# Side-chain requirements of a minibinder for SdhE

The site chosen on SdhE, an FAD assembly factor from Pseudomonadota, posed a problem of mixed chemistry. Its largely helical surface set hydrophobic side chains among arginines and acidic residues, so a binder had to cover nonpolar patches without stranding charges away from water or a partner. The binder was a helical protein of 88 residues. All structures and binding changes described here came from computation, and none was observed in an experiment.

Target sequence: MSGSMLSSAALDERRRRILFRAWRRGMREMDLVMGQFADANLPTMSESELDEFERLMEAPDPEVLAWIVGERPTPAVHDTPLFARIAAAPREARERANRDR

Starting binder, the initial lead: PSDQDEDFWAMMEELAAEVRRLADGEPADDQELSHARSALLLIAFVTGSPATPRIRKISASDPEALREASKQVLAEYEELYRAREASR

This is the structural model for those sequences.
């Protein structure tokens, strides 16, 4: 089920453009956070989630990082379940490393 | 798969190296200090550092305060990294 849906949905032109932009932020932290999230999730994002992701990428990277790490409050327009997943990813990598002990 | 996690930790090592150069007293311009502050906040976030509220109050124009916070967060990060290496 997921394999065939992922392959056809993952490669459309919109998603390819988003993926390209996600990895080319110009700030290493944001390249990784946004790019790895996009690699893993773009194939299965709904159109609404794609809209949210594009809007988030329009914000300045230092602001988005400040929201992710909790330095500043996340604006209501970006305070969504998708953003929560993005912000959780760095600590999930830490938690996976702990479990591998 | 696990390649994404390895890429994540490779990037964390790159950020830590940048912050370590600041902690060691290397000169940095305003943009480099601002970026190092952002890197420091992400490292602190990932490690769960108690220094995060203090770092939020440090201006990117205050290299001595950033240098001192960097030493604390790097010590915490290196403990996490050693524990991860021991489990590999």

## The helix 2 face and neighbouring helix 1

Our model estimated that L42I greatly diminished binding. Leu42, on binder helix 2, had rested against target Glu29, and the mutant could not be placed on the target with confidence. Isoleucine is equally hydrophobic but branches nearer the backbone, which suggested that shape or helix stability mattered here. The current lead kept Leu42.

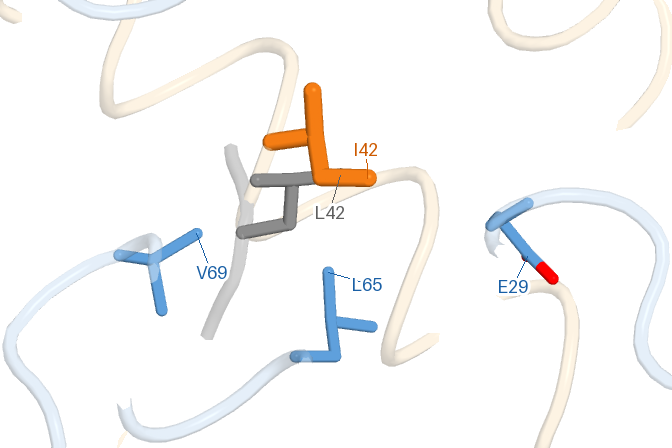
L42I near target Glu29, Leu65 and Val69, with the old side chain in gray, the new one in orange and target residues in blue. Throughout, dashed lines are the polar contacts of just the one model drawn; some don't hold up in repeat predictions, and the text doesn't count them.

Per the run, L41E appeared to compromise binding severely. Binder Leu41 had lain against target Glu71, and no reliable complex emerged with glutamate in its place. Repulsion between neighbouring carboxylates was a plausible cause, and the mutation was dropped.

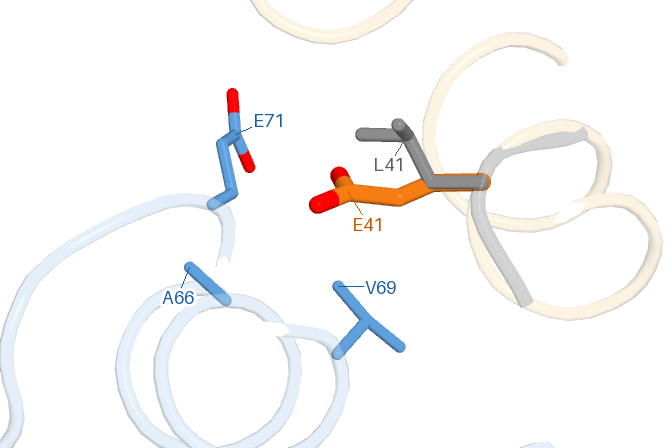
L41E, laid onto the earlier design's pose, with target Ala66, Val69 and Glu71.

In the V46A variant, predicted recognition of the target was far poorer. Binder Val46 had touched target Arg94 and hydrogen-bonded to it through the backbone, whereas the mutant's binding mode was uncertain. Alanine offers the same backbone groups, so the missing methyl groups probably mattered. Valine stayed.

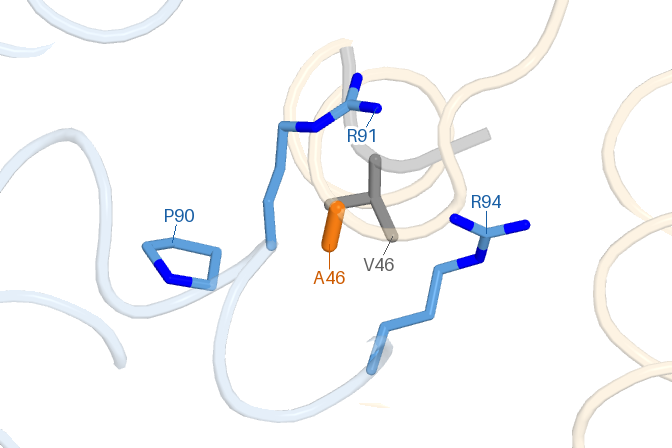
V46A with target Pro90, Arg91 and Arg94.

The model estimated that W9Q sharply weakened binding. Trp9, on binder helix 1, had also leaned on target Arg94, and the mutant gave no dependable arrangement. An indole offers arginine a broad, electron-rich surface that glutamine presumably could not replace, and tryptophan was retained.

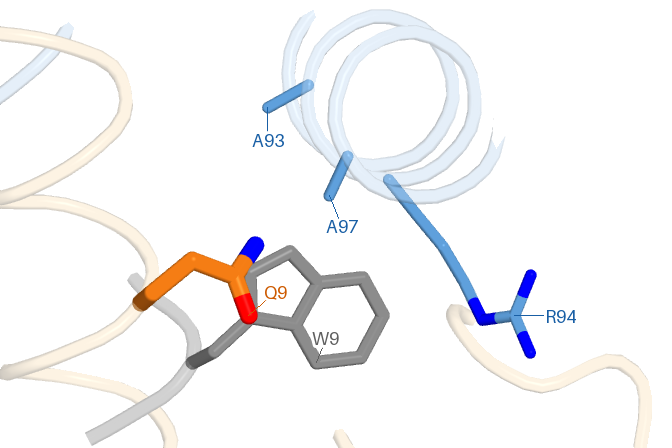
W9Q with target Ala93, Arg94 and Ala97.

In the calculation, D5L appeared to impair binding heavily. Binder Asp5 had formed a salt bridge with target Arg96. Leucine cannot make that pairing, which may explain why the mutant found no convincing position on the target. It was discarded.

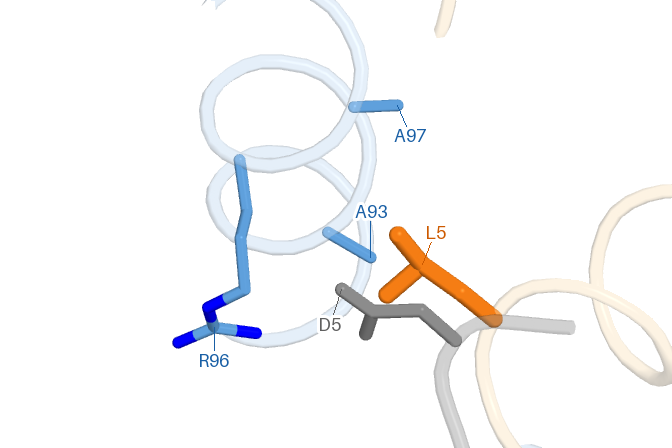
D5L with target Ala93, Arg96 and Ala97.

With H35F, modelled recognition was much poorer. His35, on binder helix 2, had hydrogen-bonded to target Glu29, and the mutant complex was too uncertain to interpret. Phenylalanine kept a ring but removed the polar nitrogens, likely making it a poor neighbour for the carboxylate. The starting design remained the current lead.

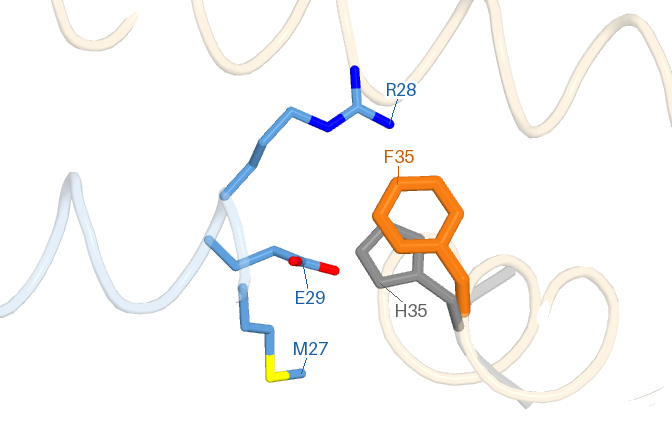
H35F, laid onto the earlier design's pose, with target Met27, Arg28 and Glu29.

## The terminal helices

Our model estimated that D7R boosted binding. Asp7, on binder helix 1, had only grazed target Leu32 and Gln36, while arginine reached target Trp23. Elsewhere, binder Gln4 gained contact with target Ala40, and binder Met11 with target Trp23 and Asp31, although binder Leu41 left target Glu71. A long cationic side chain probably suited the aromatic ring and nearby acids better than a short anion did. This mutant became the current lead.

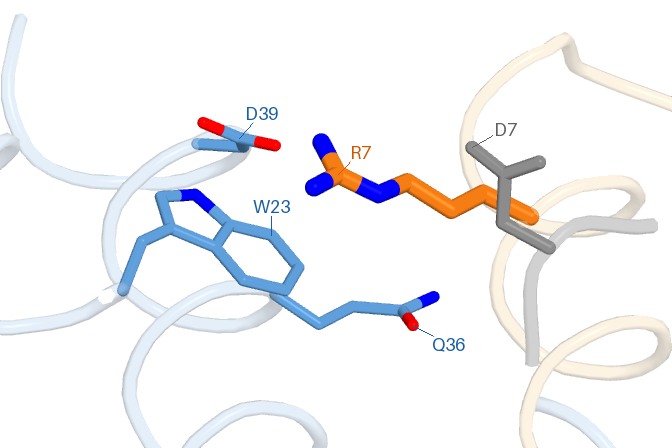
D7R with target Trp23, Gln36 and Asp39.

Per the run, R84F appeared to strengthen binding. Arg84, on binder helix 4, had sat against target Ala97, which phenylalanine merely brushed, and binder Phe45 lost its contact with target Ile68. The contacts did not explain the gain. R84F joined D7R in the current lead.

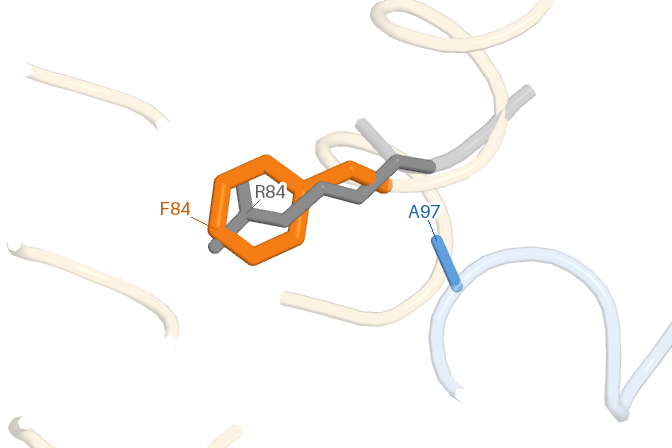
R84F with target Ala97.

## Helices 2 and 3

In the R56K variant, predicted recognition was intact. On binder helix 3, either side chain hydrogen-bonded to the backbone of target Val69 and Gly70 and lay along target Gly70 and Glu71. A long, positive hydrogen-bond donor seemed sufficient beside this loop. With no clear advantage to lysine, Arg56 stayed.

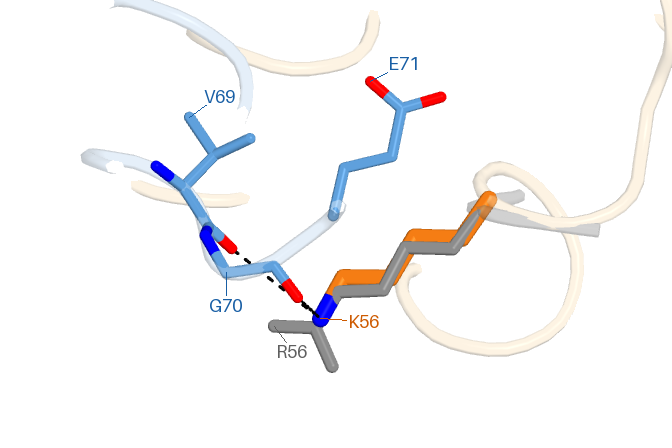
R56K with target Val69, Gly70 and Glu71.

The model estimated that A39H left binding essentially unchanged. On binder helix 2, histidine preserved the backbone hydrogen bond from Ala39 to target Glu29, and added its own hydrogen bond and packing there. Binder Leu15 lost contact with that same glutamate, perhaps cancelling the benefit. The mutation was not carried forward.

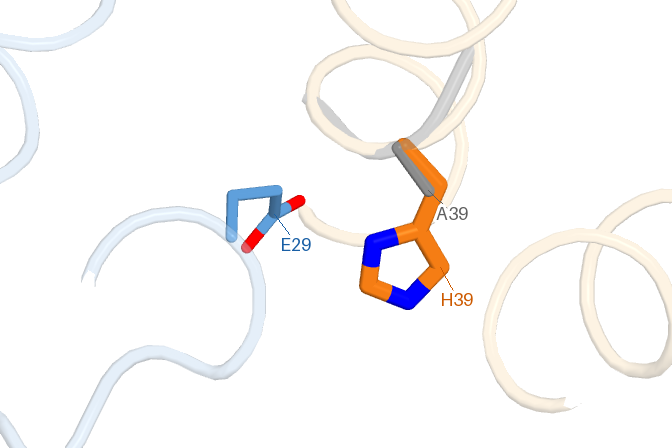
A39H with target Glu29.

In the calculation, T52L appeared to improve binding. Thr52, on binder helix 3, had made no persistent target contact, and leucine only skimmed target Val69 and Arg91. However, binder Leu41 now met target Val69, and binder Phe45 regained target Ile68. The leucine may have acted indirectly, by bracing these hydrophobic neighbours. The current lead became D7R/T52L/R84F.

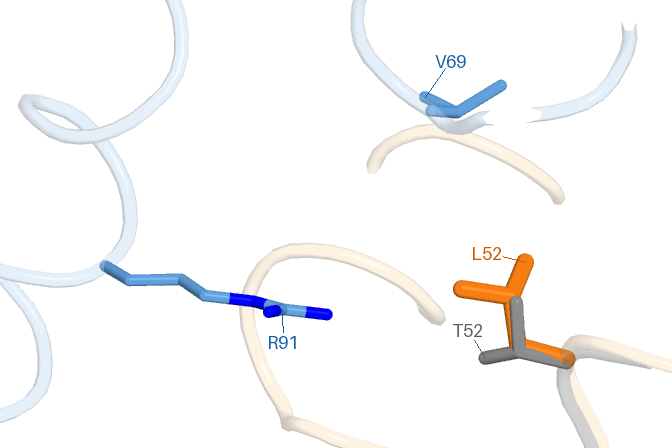
T52L with target Val69 and Arg91.

## Hydrophobic positions across the interface

With F84T, computed recognition was poorer. Both side chains on binder helix 4 made only glancing contact with target Ala97, so the interface offered no explanation. Phenylalanine had now outperformed both arginine and threonine, possibly through an effect within the binder itself, and it was kept.

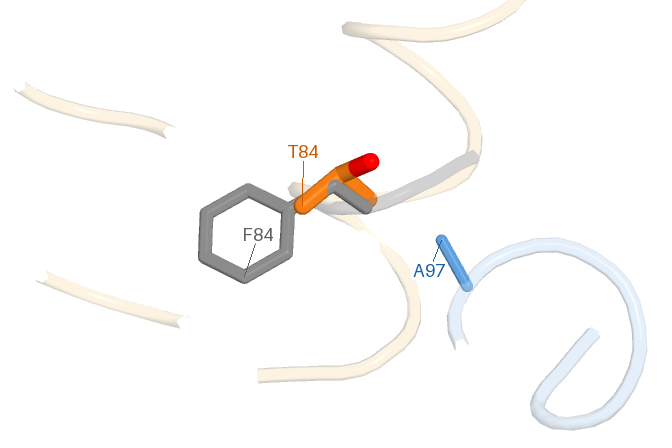
F84T with target Ala97.

Our model estimated that L15H diminished binding. Leu15, on binder helix 1, had contacted target Glu29, and histidine touched both that residue and target Arg28. Binder Arg7 picked up target Met5 and binder Phe45 picked up target Pro90, but binder Leu42 lost target Val33. A polar ring may have disturbed the hydrophobic packing more than the added contacts could repay. Leucine stayed.

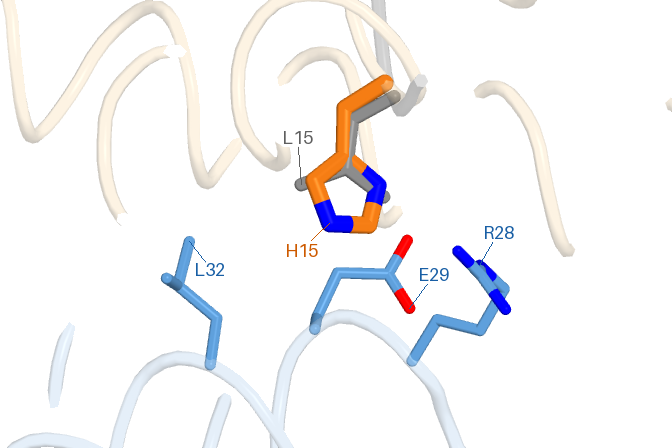
L15H with target Arg28, Glu29 and Leu32.

Per the run, F45Y appeared to be neutral. On binder helix 2, tyrosine kept the packing of Phe45 against target Ile68, Val69 and Arg91, and the backbone hydrogen bond to that arginine. It also contacted target Ala87 and hydrogen-bonded to its backbone. The new bond may only have offset the cost of taking a hydroxyl out of water. The current lead was unchanged.

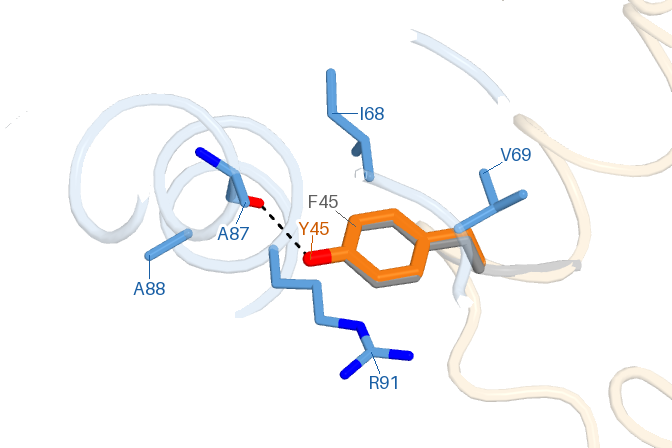
F45Y with target Ile68, Val69, Ala87, Ala88 and Arg91.

In the F8V variant, predicted recognition was weaker. Phe8, on binder helix 1, had spanned target Leu32, Pro90 and Ala93, and valine exchanged the Pro90 contact for one with target Gln36. Binder Phe45 gained target Ala87 and binder Val46 gained target Pro90, but these apparently did not substitute for a large ring covering the patch. Phe8 was retained.

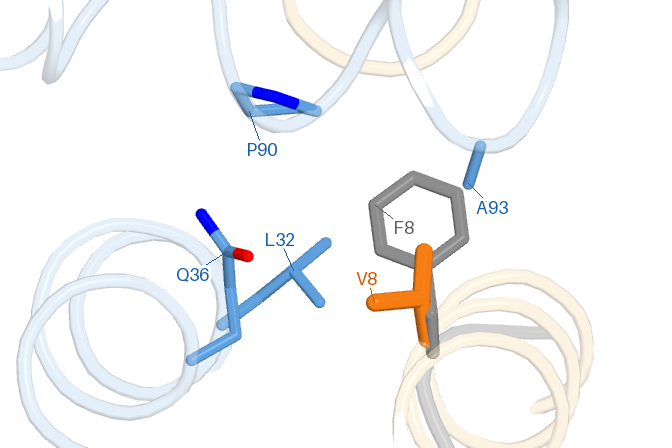
F8V with target Leu32, Gln36, Pro90 and Ala93.

## Polar positions on helices 1 and 2

The model estimated that D5K reduced binding. Where binder Asp5 had paired with target Arg96, lysine pressed a like charge against it. It formed a salt bridge with target Asp100 instead, while binder Trp9 lost target Arg94. Together with D5L, this suggested that the position needed an acid, and aspartate stayed.

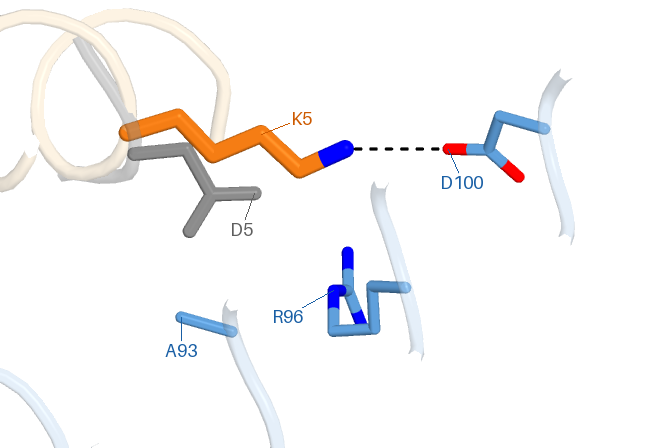
D5K with target Ala93, Arg96 and Asp100.

In the calculation, H35K appeared to make little difference to binding. In the current lead, binder His35 scarcely reached target Glu29, and the same held for lysine. Unlike phenylalanine, both are polar and plausibly comfortable near a carboxylate, although H35F had been tested in a different background. Histidine was kept.

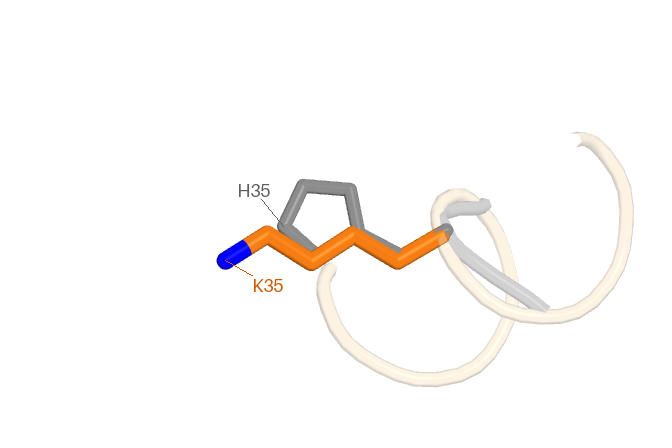
H35K, with no target residue close enough to be drawn.

With R7K, modelled recognition was intact. Binder Arg7 had touched target Gly3 and Trp23, and lysine kept only the tryptophan contact. This suggested that a long cation beside the indole mattered more than reaching the glycine. The current lead kept arginine.

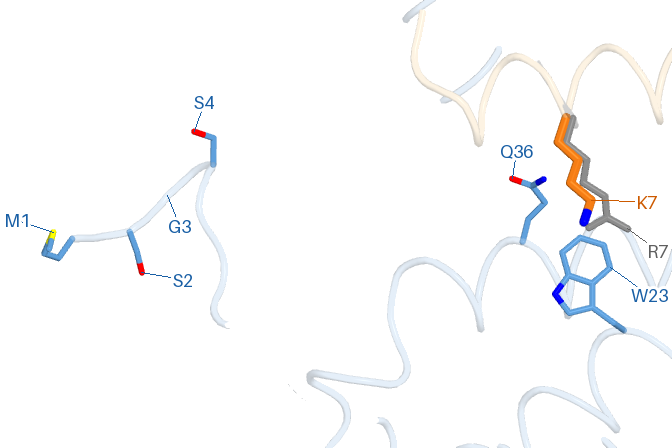
R7K with target Trp23, Gln36 and the N-terminal residues Met1 to Ser4.

## The interface as a whole

The best design was D7R/T52L/R84F, which was predicted to bind far better than the starting design and had a confidently modelled interface.

Final binder: PSDQDERFWAMMEELAAEVRRLADGEPADDQELSHARSALLLIAFVTGSPALPRIRKISASDPEALREASKQVLAEYEELYRAFEASR

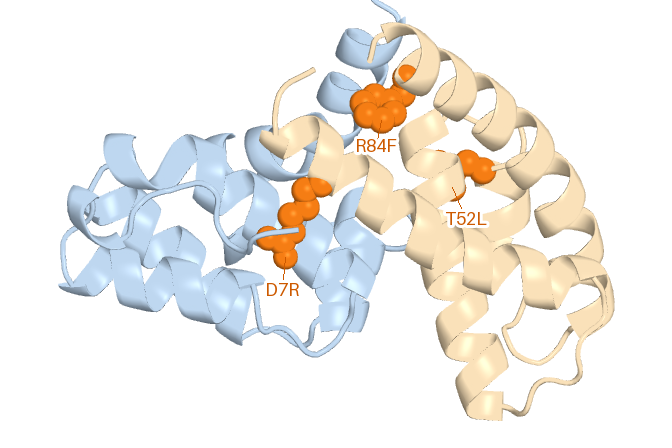
The whole final complex, with the target in pale blue, the binder in pale orange and side chains that differ from the start as orange spheres.

The predictions favored a hydrophobic face on binder helices 1 and 2, with closely specified shapes. Helix 1 did best with aromatic Phe8 over target Leu32, Pro90 and Ala93, with Trp9 against target Arg94, and with Leu15 beside target Glu29. Helix 2 contributed Leu41, Leu42 and an aromatic ring at position 45 to the patch around target Val33, Leu65, Ile68 and Val69, and Val46 beside target Arg94. Binder Leu52 and Phe84 were preferred despite little direct contact.

Around that face, the predictions favored an acid at binder position 5 for target Arg96, arginine or lysine at 7 for target Trp23, either cation at 56 for the backbone of target Val69 and Gly70, and a polar residue at 35. They disfavored smaller side chains at binder positions 8, 9 and 46, isoleucine at 42, an acid at 41 and histidine at 15. Extra hydrogen bonds from binder positions 39 and 45 brought no predicted gain.